Biochemist: The target is the PTS EIIA type-2 domain of the Haemophilus influenzae multiphosphoryl transfer protein: LELSESNIHLNANAIDKQQAIEMAVSALVQAGNVENGYLQGMLARELQTSTFLGNGIAIPHGTLDTRLMVKKTGVQVFQFPQGIEWGEGNIAYVVIGIAARSDEHLSLLRQLTHVLSDEDTAAKLAKITDVAEFCAILMGE

The starting binder is an antibody Fv: VH: QITLKESGPTLVKPTQTLTLTCTVSGFSSPFLEVNWIRQPPGKALEWLGVILFDSDKEYNAAFMSRLTITKDNSKNQVVLTMNNMDPVDTATYYCARPDHENEIDYFAYWGQGTLVTVSS VL: DIQMTQSPSSLSASVGDRVTITCKASQDIDDYVAWYQQKPGKAPKLLIYDATNRATGVPDRFSGSGYGTDFTFTISSLQPEDIATYFCQQDISVPTTFGQGTKLEIK

Co-folded model of the target and the binder:
């Protein structure tokens, strides 16, 4: 997982899940990770099953078909301190928009598990105000 | 403590569809990943596929035309479906998962295995 | 697919002996290698991961080394309970693949 401070957006605001997903895709497009049109893939994927991971974290990503739109594997991370309703009573405080090429998808999800499976670490990410500290923690310091 | 258990044992006839269920117990993490692996008698293990915690899947190309893996997170169950069984598919089938939480990305947890026999 | 070729296919050794088993990958797999022990009728047990790291609770006599294509698994002082089949696994690419195994017997 390669991550820089420019991929992390602390203290963000969105009115609902759809806006949060739109923000994540816009950042992925701007960073050169995905082609235009990836938004439809991420929205379609979310309708199949929720991408709420647990521990206050959601990991929206595209469908298998839209992996063809991924130019460069990467993530865009948004911290929503007020929380975003992610369905079924789940509240996301950290939203990680994922764009992964087919040959890198499994590895990326495994790396995220290494860090985010610890409840204390996930809770800490929801409250951090220092982007460098956030980045270090997500990279597995 | 995490445990995995496959349903079975199972006898199927050639051309029939195999259905196996892996039940995961003692696990409360949202990071459920389950792999299916088989071992024909006296032969090497063969990885069949995985269902990841976001329900995305990866299959071994050798089996992907007849293989489906699904899961029911509410029951902590993962189901393997394999169509058009043949006597060469006779094997012990395992479900297994890594211990990603401790950065062990190899199969640290295995079910006891279930024998699937394919014969007429 | 990446092939993992193990040698020897079987071996017999005395308690206290040093035992060495090798795996050769058909292409460079860095250190993405695990080693497993499997006793008859049982599921495999992970012993070594990432070529050199012992899994939790695995005795010090088990070790692994290697990088690239040639990997070695060693039991420094064979114990009676080590009778099993041992095999390697690569996990750098899909599908993950396994060696055919080495059957270890005690003289």

Where do they meet?

Structural biologist: Numbering sequentially along each chain, the target offers a hydrophobic patch around Leu53, Ile59, Leu106 and Leu109, bordered by Arg45, Arg67, Arg110 and several histidines. The heavy chain makes most of the contacts. All structures and outcomes here are computed rather than measured.

Biochemist: What do heavy N35M and D56E do to complex formation?

Structural biologist: They are predicted to leave it about the same. Heavy Glu56 keeps the aspartate's salt bridges to target Arg45 and Arg67, suggesting either acid fits. Heavy Asn35 only grazes target Arg110, and methionine makes no lasting contact. The start remains the working design.

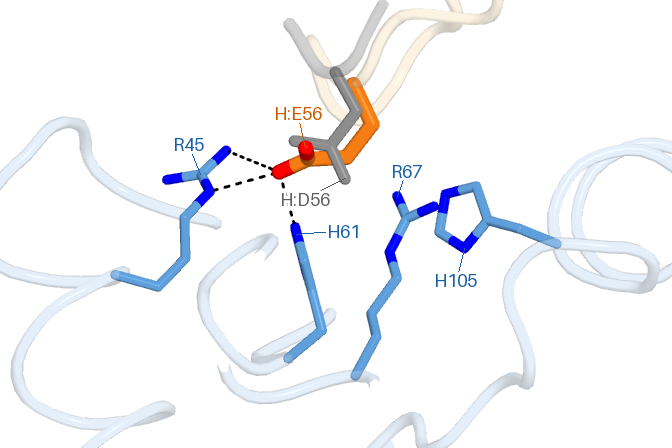
Heavy D56E, with the old side chain gray, the new one orange, and target Arg45, His61, Arg67 and His105 blue. Here and below, any dashes link polar atoms that lie close in one sampled model; the text counts only contacts that most of the models share.

Biochemist: Your verdict on heavy P30G with E103K: help, hindrance or neither?

Structural biologist: Neither, by prediction, so both are dropped. Heavy Pro30 rests against target Gly54, which glycine only brushes. Heavy 103 lies against target His114 with either charge.

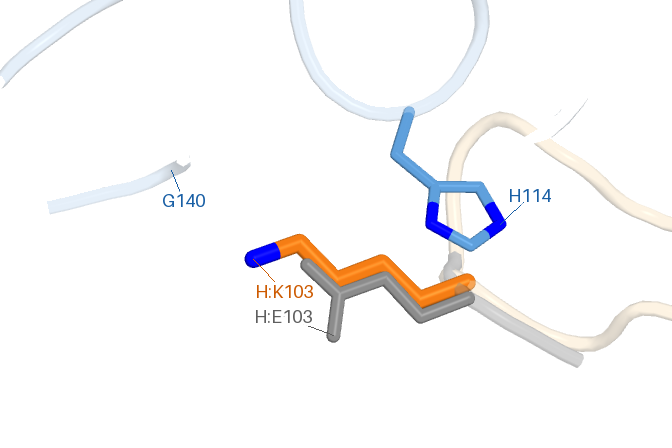
Heavy E103K, shown with target His114 and Gly140.

Biochemist: Is heavy F53V with E101K an upgrade?

Structural biologist: Yes, a large predicted upgrade, and the new working design. In CDR-H2, valine keeps phenylalanine's contacts with target Leu53 and Leu109, while heavy Asp54 takes over packing against target Ile59. In CDR-H3, Glu101 touches target Ser117, but lysine finds no steady partner. The smaller valine may let its loop settle better, though neither mutation is tested alone.

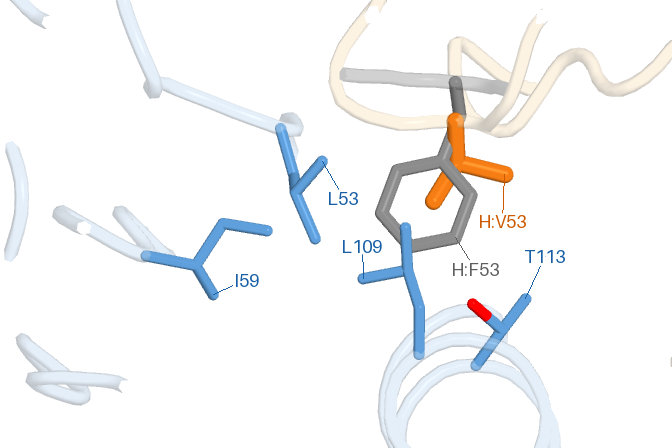
Heavy F53V, shown with target Leu53, Ile59, Leu109 and Thr113.

Biochemist: Is heavy H100T with E103H harmful or helpful?

Structural biologist: Harmful, the prediction says, so neither stays. Heavy 100 still meets target Thr113, and heavy 103 target His114. Packing is lost elsewhere, at heavy Pro30, Phe31 and Asp54, but the local contacts don't explain why.

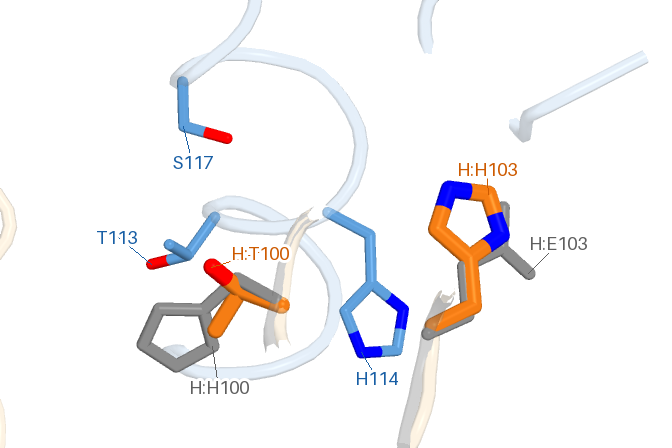
Heavy H100T and E103H, shown with target Thr113, His114 and Ser117.

Biochemist: How should heavy P30M, E58Y and E103K affect complex formation?

Structural biologist: Little change is predicted, so the working design stands. Heavy 58 trades a salt bridge to target Arg67 for hydrogen bonds to that arginine and target His105. Heavy Met30 keeps target Gly54 but loses Leu53, and heavy Lys103 stays against target His114. Elsewhere, heavy Glu33 loses its salt bridge to target Arg110, so gains and losses may cancel.

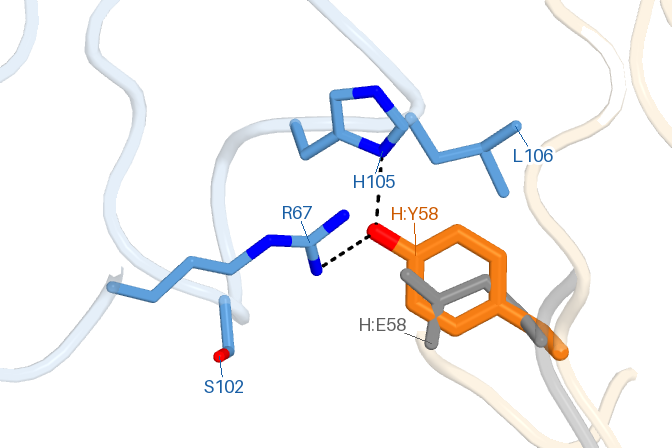
Heavy E58Y, shown with target Arg67, Ser102, His105 and Leu106.

Biochemist: Would you call heavy E33W with light V94Q a help, a hindrance or neither?

Structural biologist: A predicted hindrance, and both are dropped. Heavy Trp33 lies against target Leu106, Leu109, Arg110 and Thr113, but gives up glutamate's salt bridge to that arginine. Light 94 only skims target Leu106 either way. Heavy Asp56 also loses its hydrogen bond to target His61, so the added bulk may disturb neighbouring contacts.

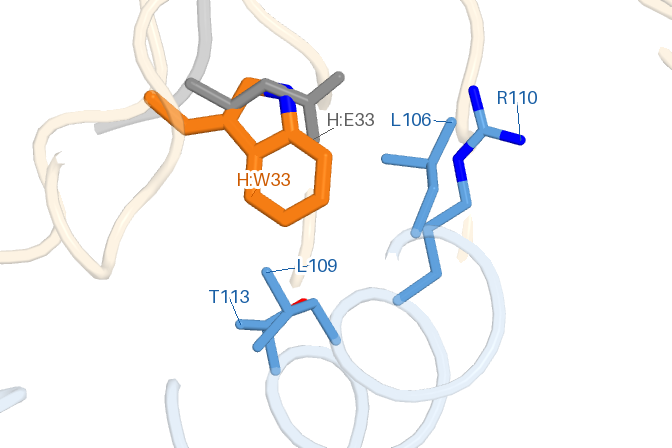
Heavy E33W, shown with target Leu106, Leu109, Arg110 and Thr113.

Biochemist: Is heavy E58Y with E103K an upgrade over the working design?

Structural biologist: Yes, a slight one by prediction, and both carry forward. Heavy Tyr58 again replaces the salt bridge with hydrogen bonds to target Arg67 and His105, while heavy 103 keeps touching target His114. This time heavy Glu33 retains its salt bridge. The earlier variant with this pair differs only by heavy P30M, so that methionine seems to cancel a small benefit.

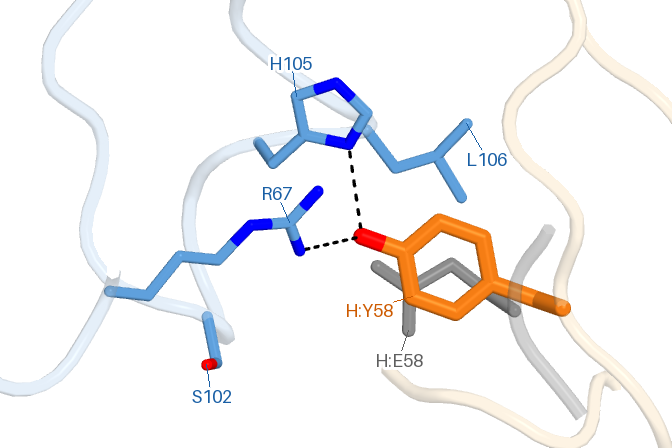
Heavy E58Y amid target Arg67, Ser102, His105 and Leu106.

Biochemist: Heavy D54H with K103Q: harmful or helpful?

Structural biologist: Very harmful in the model, so neither is kept. Heavy Asp54 hydrogen-bonds to target His61 and His105; histidine preserves the packing but loses both bonds. Heavy Gln103 touches target His114 as lysine does. I suspect a small acid suits that histidine pair, though the mutations aren't separated.

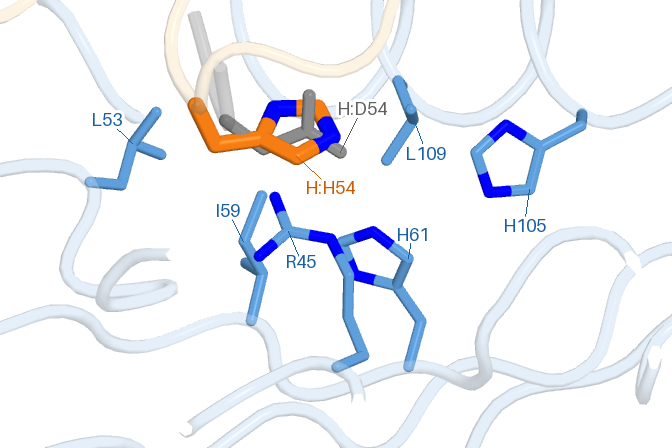
Heavy D54H, shown with target Arg45, Ile59, His61, His105 and Leu109.

Biochemist: What do you predict for complex formation with heavy S55Y and H100Y?

Structural biologist: It is expected to be essentially unaffected, so the working design stays. Heavy Tyr55 leans on target Thr49, which serine hardly reaches, and heavy Tyr100 adds target His114 to the existing Thr113 contact. Extra contact need not mean a better design.

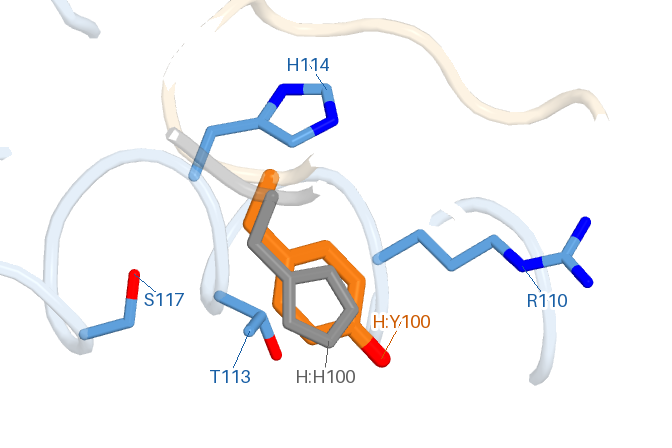
Heavy H100Y, shown with target Arg110, Thr113, His114 and Ser117.

Biochemist: What's your verdict on heavy F31K, H100T and K103S?

Structural biologist: A major predicted hindrance, and none is kept. The model cannot place this variant reliably, so there are no new contacts to read. In the working design, heavy His100 and Lys103 touch target Thr113 and His114, while heavy Phe31 spans target Leu53, Gly54, Asn55, Thr113, Leu116 and Ser117. Swapping that ring for a charge is plausibly costly, but heavy H100T also appears in another poorer variant.

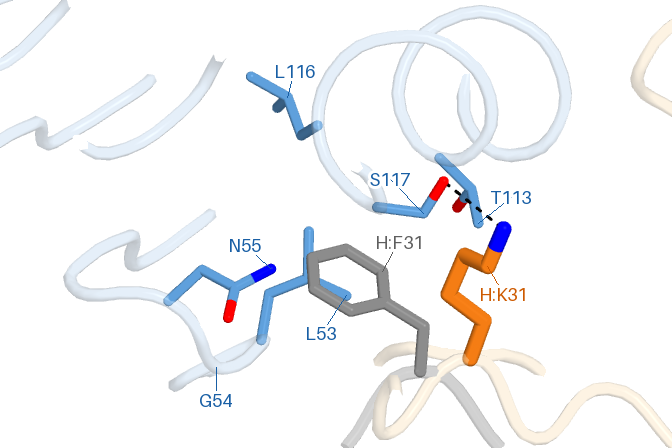
Heavy F31K, shown with target Leu53, Gly54, Asn55, Thr113, Leu116 and Ser117.

Biochemist: Is heavy V53Q with D56Y an upgrade?

Structural biologist: No, a steep predicted downgrade, so both go. Heavy Tyr56 reaches target Leu64 and Ser102, but forfeits aspartate's salt bridges to target Arg45 and Arg67. Heavy Gln53 adds a hydrogen bond to target Thr113, yet puts a polar group against the leucines valine contacts. Lost charge pairing is a likely cause, though either mutation could contribute.

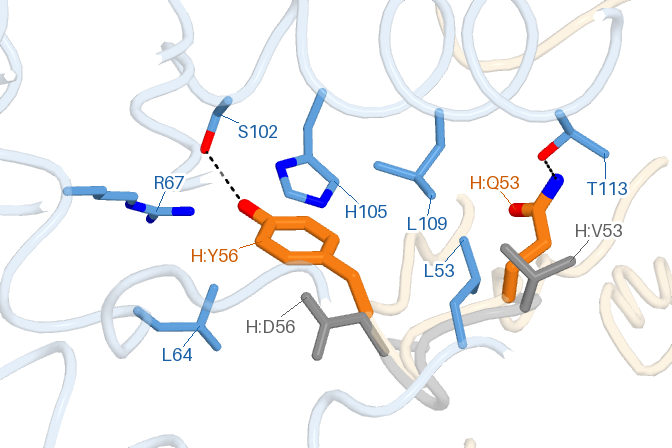
Heavy D56Y and V53Q, shown with target Leu53, Leu64, Arg67, Ser102, His105, Leu109 and Thr113.

Biochemist: Is heavy Y106A with light S93K and T96F harmful or helpful?

Structural biologist: Helpful, according to the prediction, and all three join the working design. Light Phe96 in CDR-L3 reaches target Leu106, where threonine has no stable contact. Heavy 106 and light 93 have no steady target partner before or after. Target Arg110 switches its salt bridge from heavy Glu33 to heavy Asp105 and gains a backbone hydrogen bond with light Asp91. Covering the leucine may help, but so may indirect reshaping of the loops.

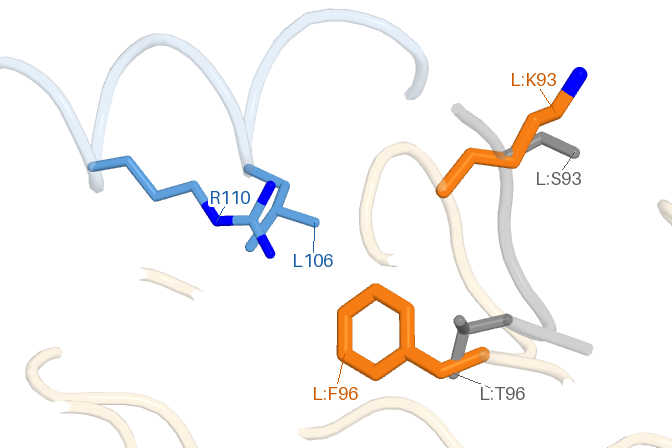
Light T96F and S93K, shown with target Leu106 and Arg110.

Biochemist: How does complex formation fare with heavy P30G and light I92Y?

Structural biologist: It is predicted to be much the same, so neither is adopted. Heavy Gly30 gives up proline's packing against target Gly54 and Asn55, perhaps offset by a new backbone hydrogen bond between heavy Phe31 and target Leu53. Light 92 only grazes target Leu106 and Arg110 with either side chain.

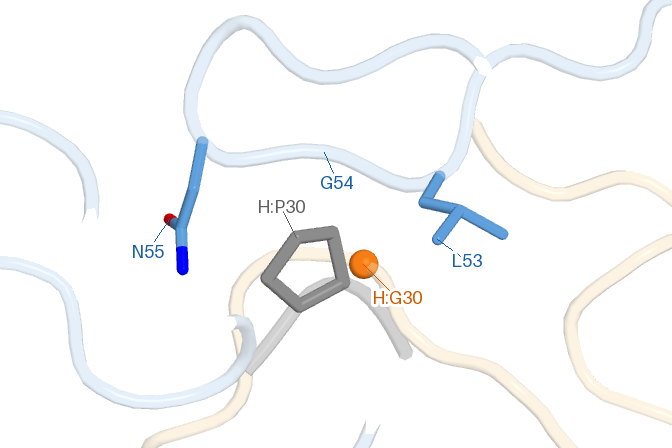
Heavy P30G, shown with target Leu53, Gly54 and Asn55.

Biochemist: Are heavy L52M, D54Q and D105W a help, a hindrance or neither?

Structural biologist: A severe hindrance, as modelled, and none carries forward. Heavy Met52 loses leucine's contact with target Leu109. Heavy Gln54 loses the hydrogen bond to target His105 and packing against target His61 and Leu109. Heavy Trp105 lies along target Arg110, Gln111 and His114 but sacrifices the salt bridge. Removing two acids from a basic site probably hurts, though the blame can't be divided.

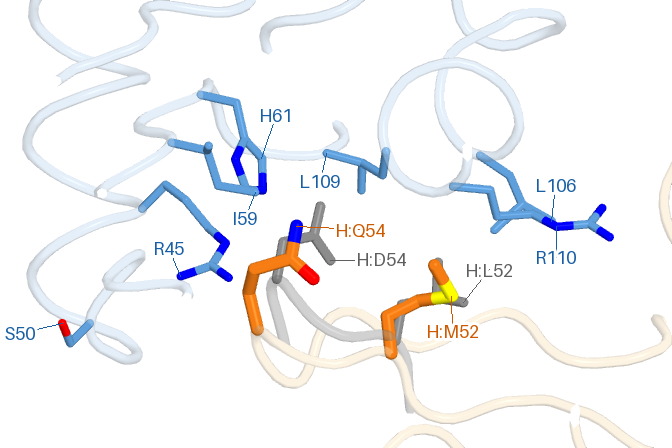
Heavy D54Q and L52M, shown with target Arg45, Ile59, His61, Leu106 and Leu109.

Biochemist: Which design comes out best overall?

Structural biologist: The one with heavy F53V, E58Y, E101K, E103K and Y106A plus light S93K and T96F. It is predicted to bind far better than the start, with a confidently modelled interface: VH: QITLKESGPTLVKPTQTLTLTCTVSGFSSPFLEVNWIRQPPGKALEWLGVILVDSDKYYNAAFMSRLTITKDNSKNQVVLTMNNMDPVDTATYYCARPDHKNKIDAFAYWGQGTLVTVSS VL: DIQMTQSPSSLSASVGDRVTITCKASQDIDDYVAWYQQKPGKAPKLLIYDATNRATGVPDRFSGSGYGTDFTFTISSLQPEDIATYFCQQDIKVPFTFGQGTKLEIK

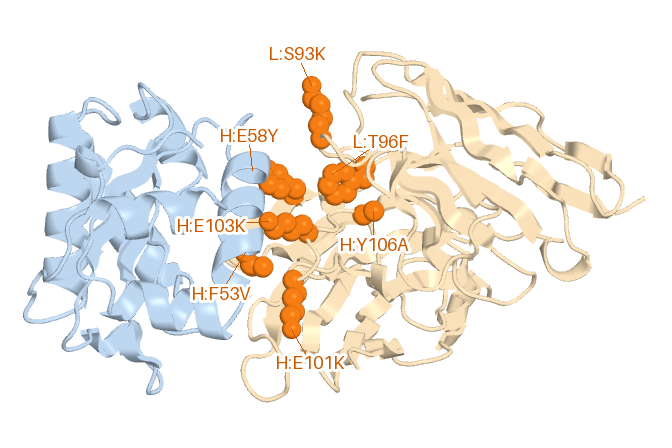
The whole final complex, with the target pale blue, the binder pale orange and side chains that differ from the start as orange spheres.

Biochemist: So what does this target want from a binder?

Structural biologist: The predictions favour acids facing its arginines and histidines: aspartate at heavy 54, aspartate or glutamate at heavy 56, and heavy Asp105 beside target Arg110. They also favour hydrophobic cover for its leucines, from heavy Phe31, Leu52, a compact Val53 and light Phe96, with heavy Tyr58 hydrogen-bonding alongside.

Since the mutations come in groups, these preferences are inferences. Heavy 30 seems to tolerate glycine, and extra tyrosines at heavy 55, heavy 100 or light 92 bring no evident gain. The predictions argue against lysine at heavy 31, glutamine at heavy 53, and trading the acids at heavy 33, 54, 56 or 105 for larger neutral side chains, even when those make new contacts.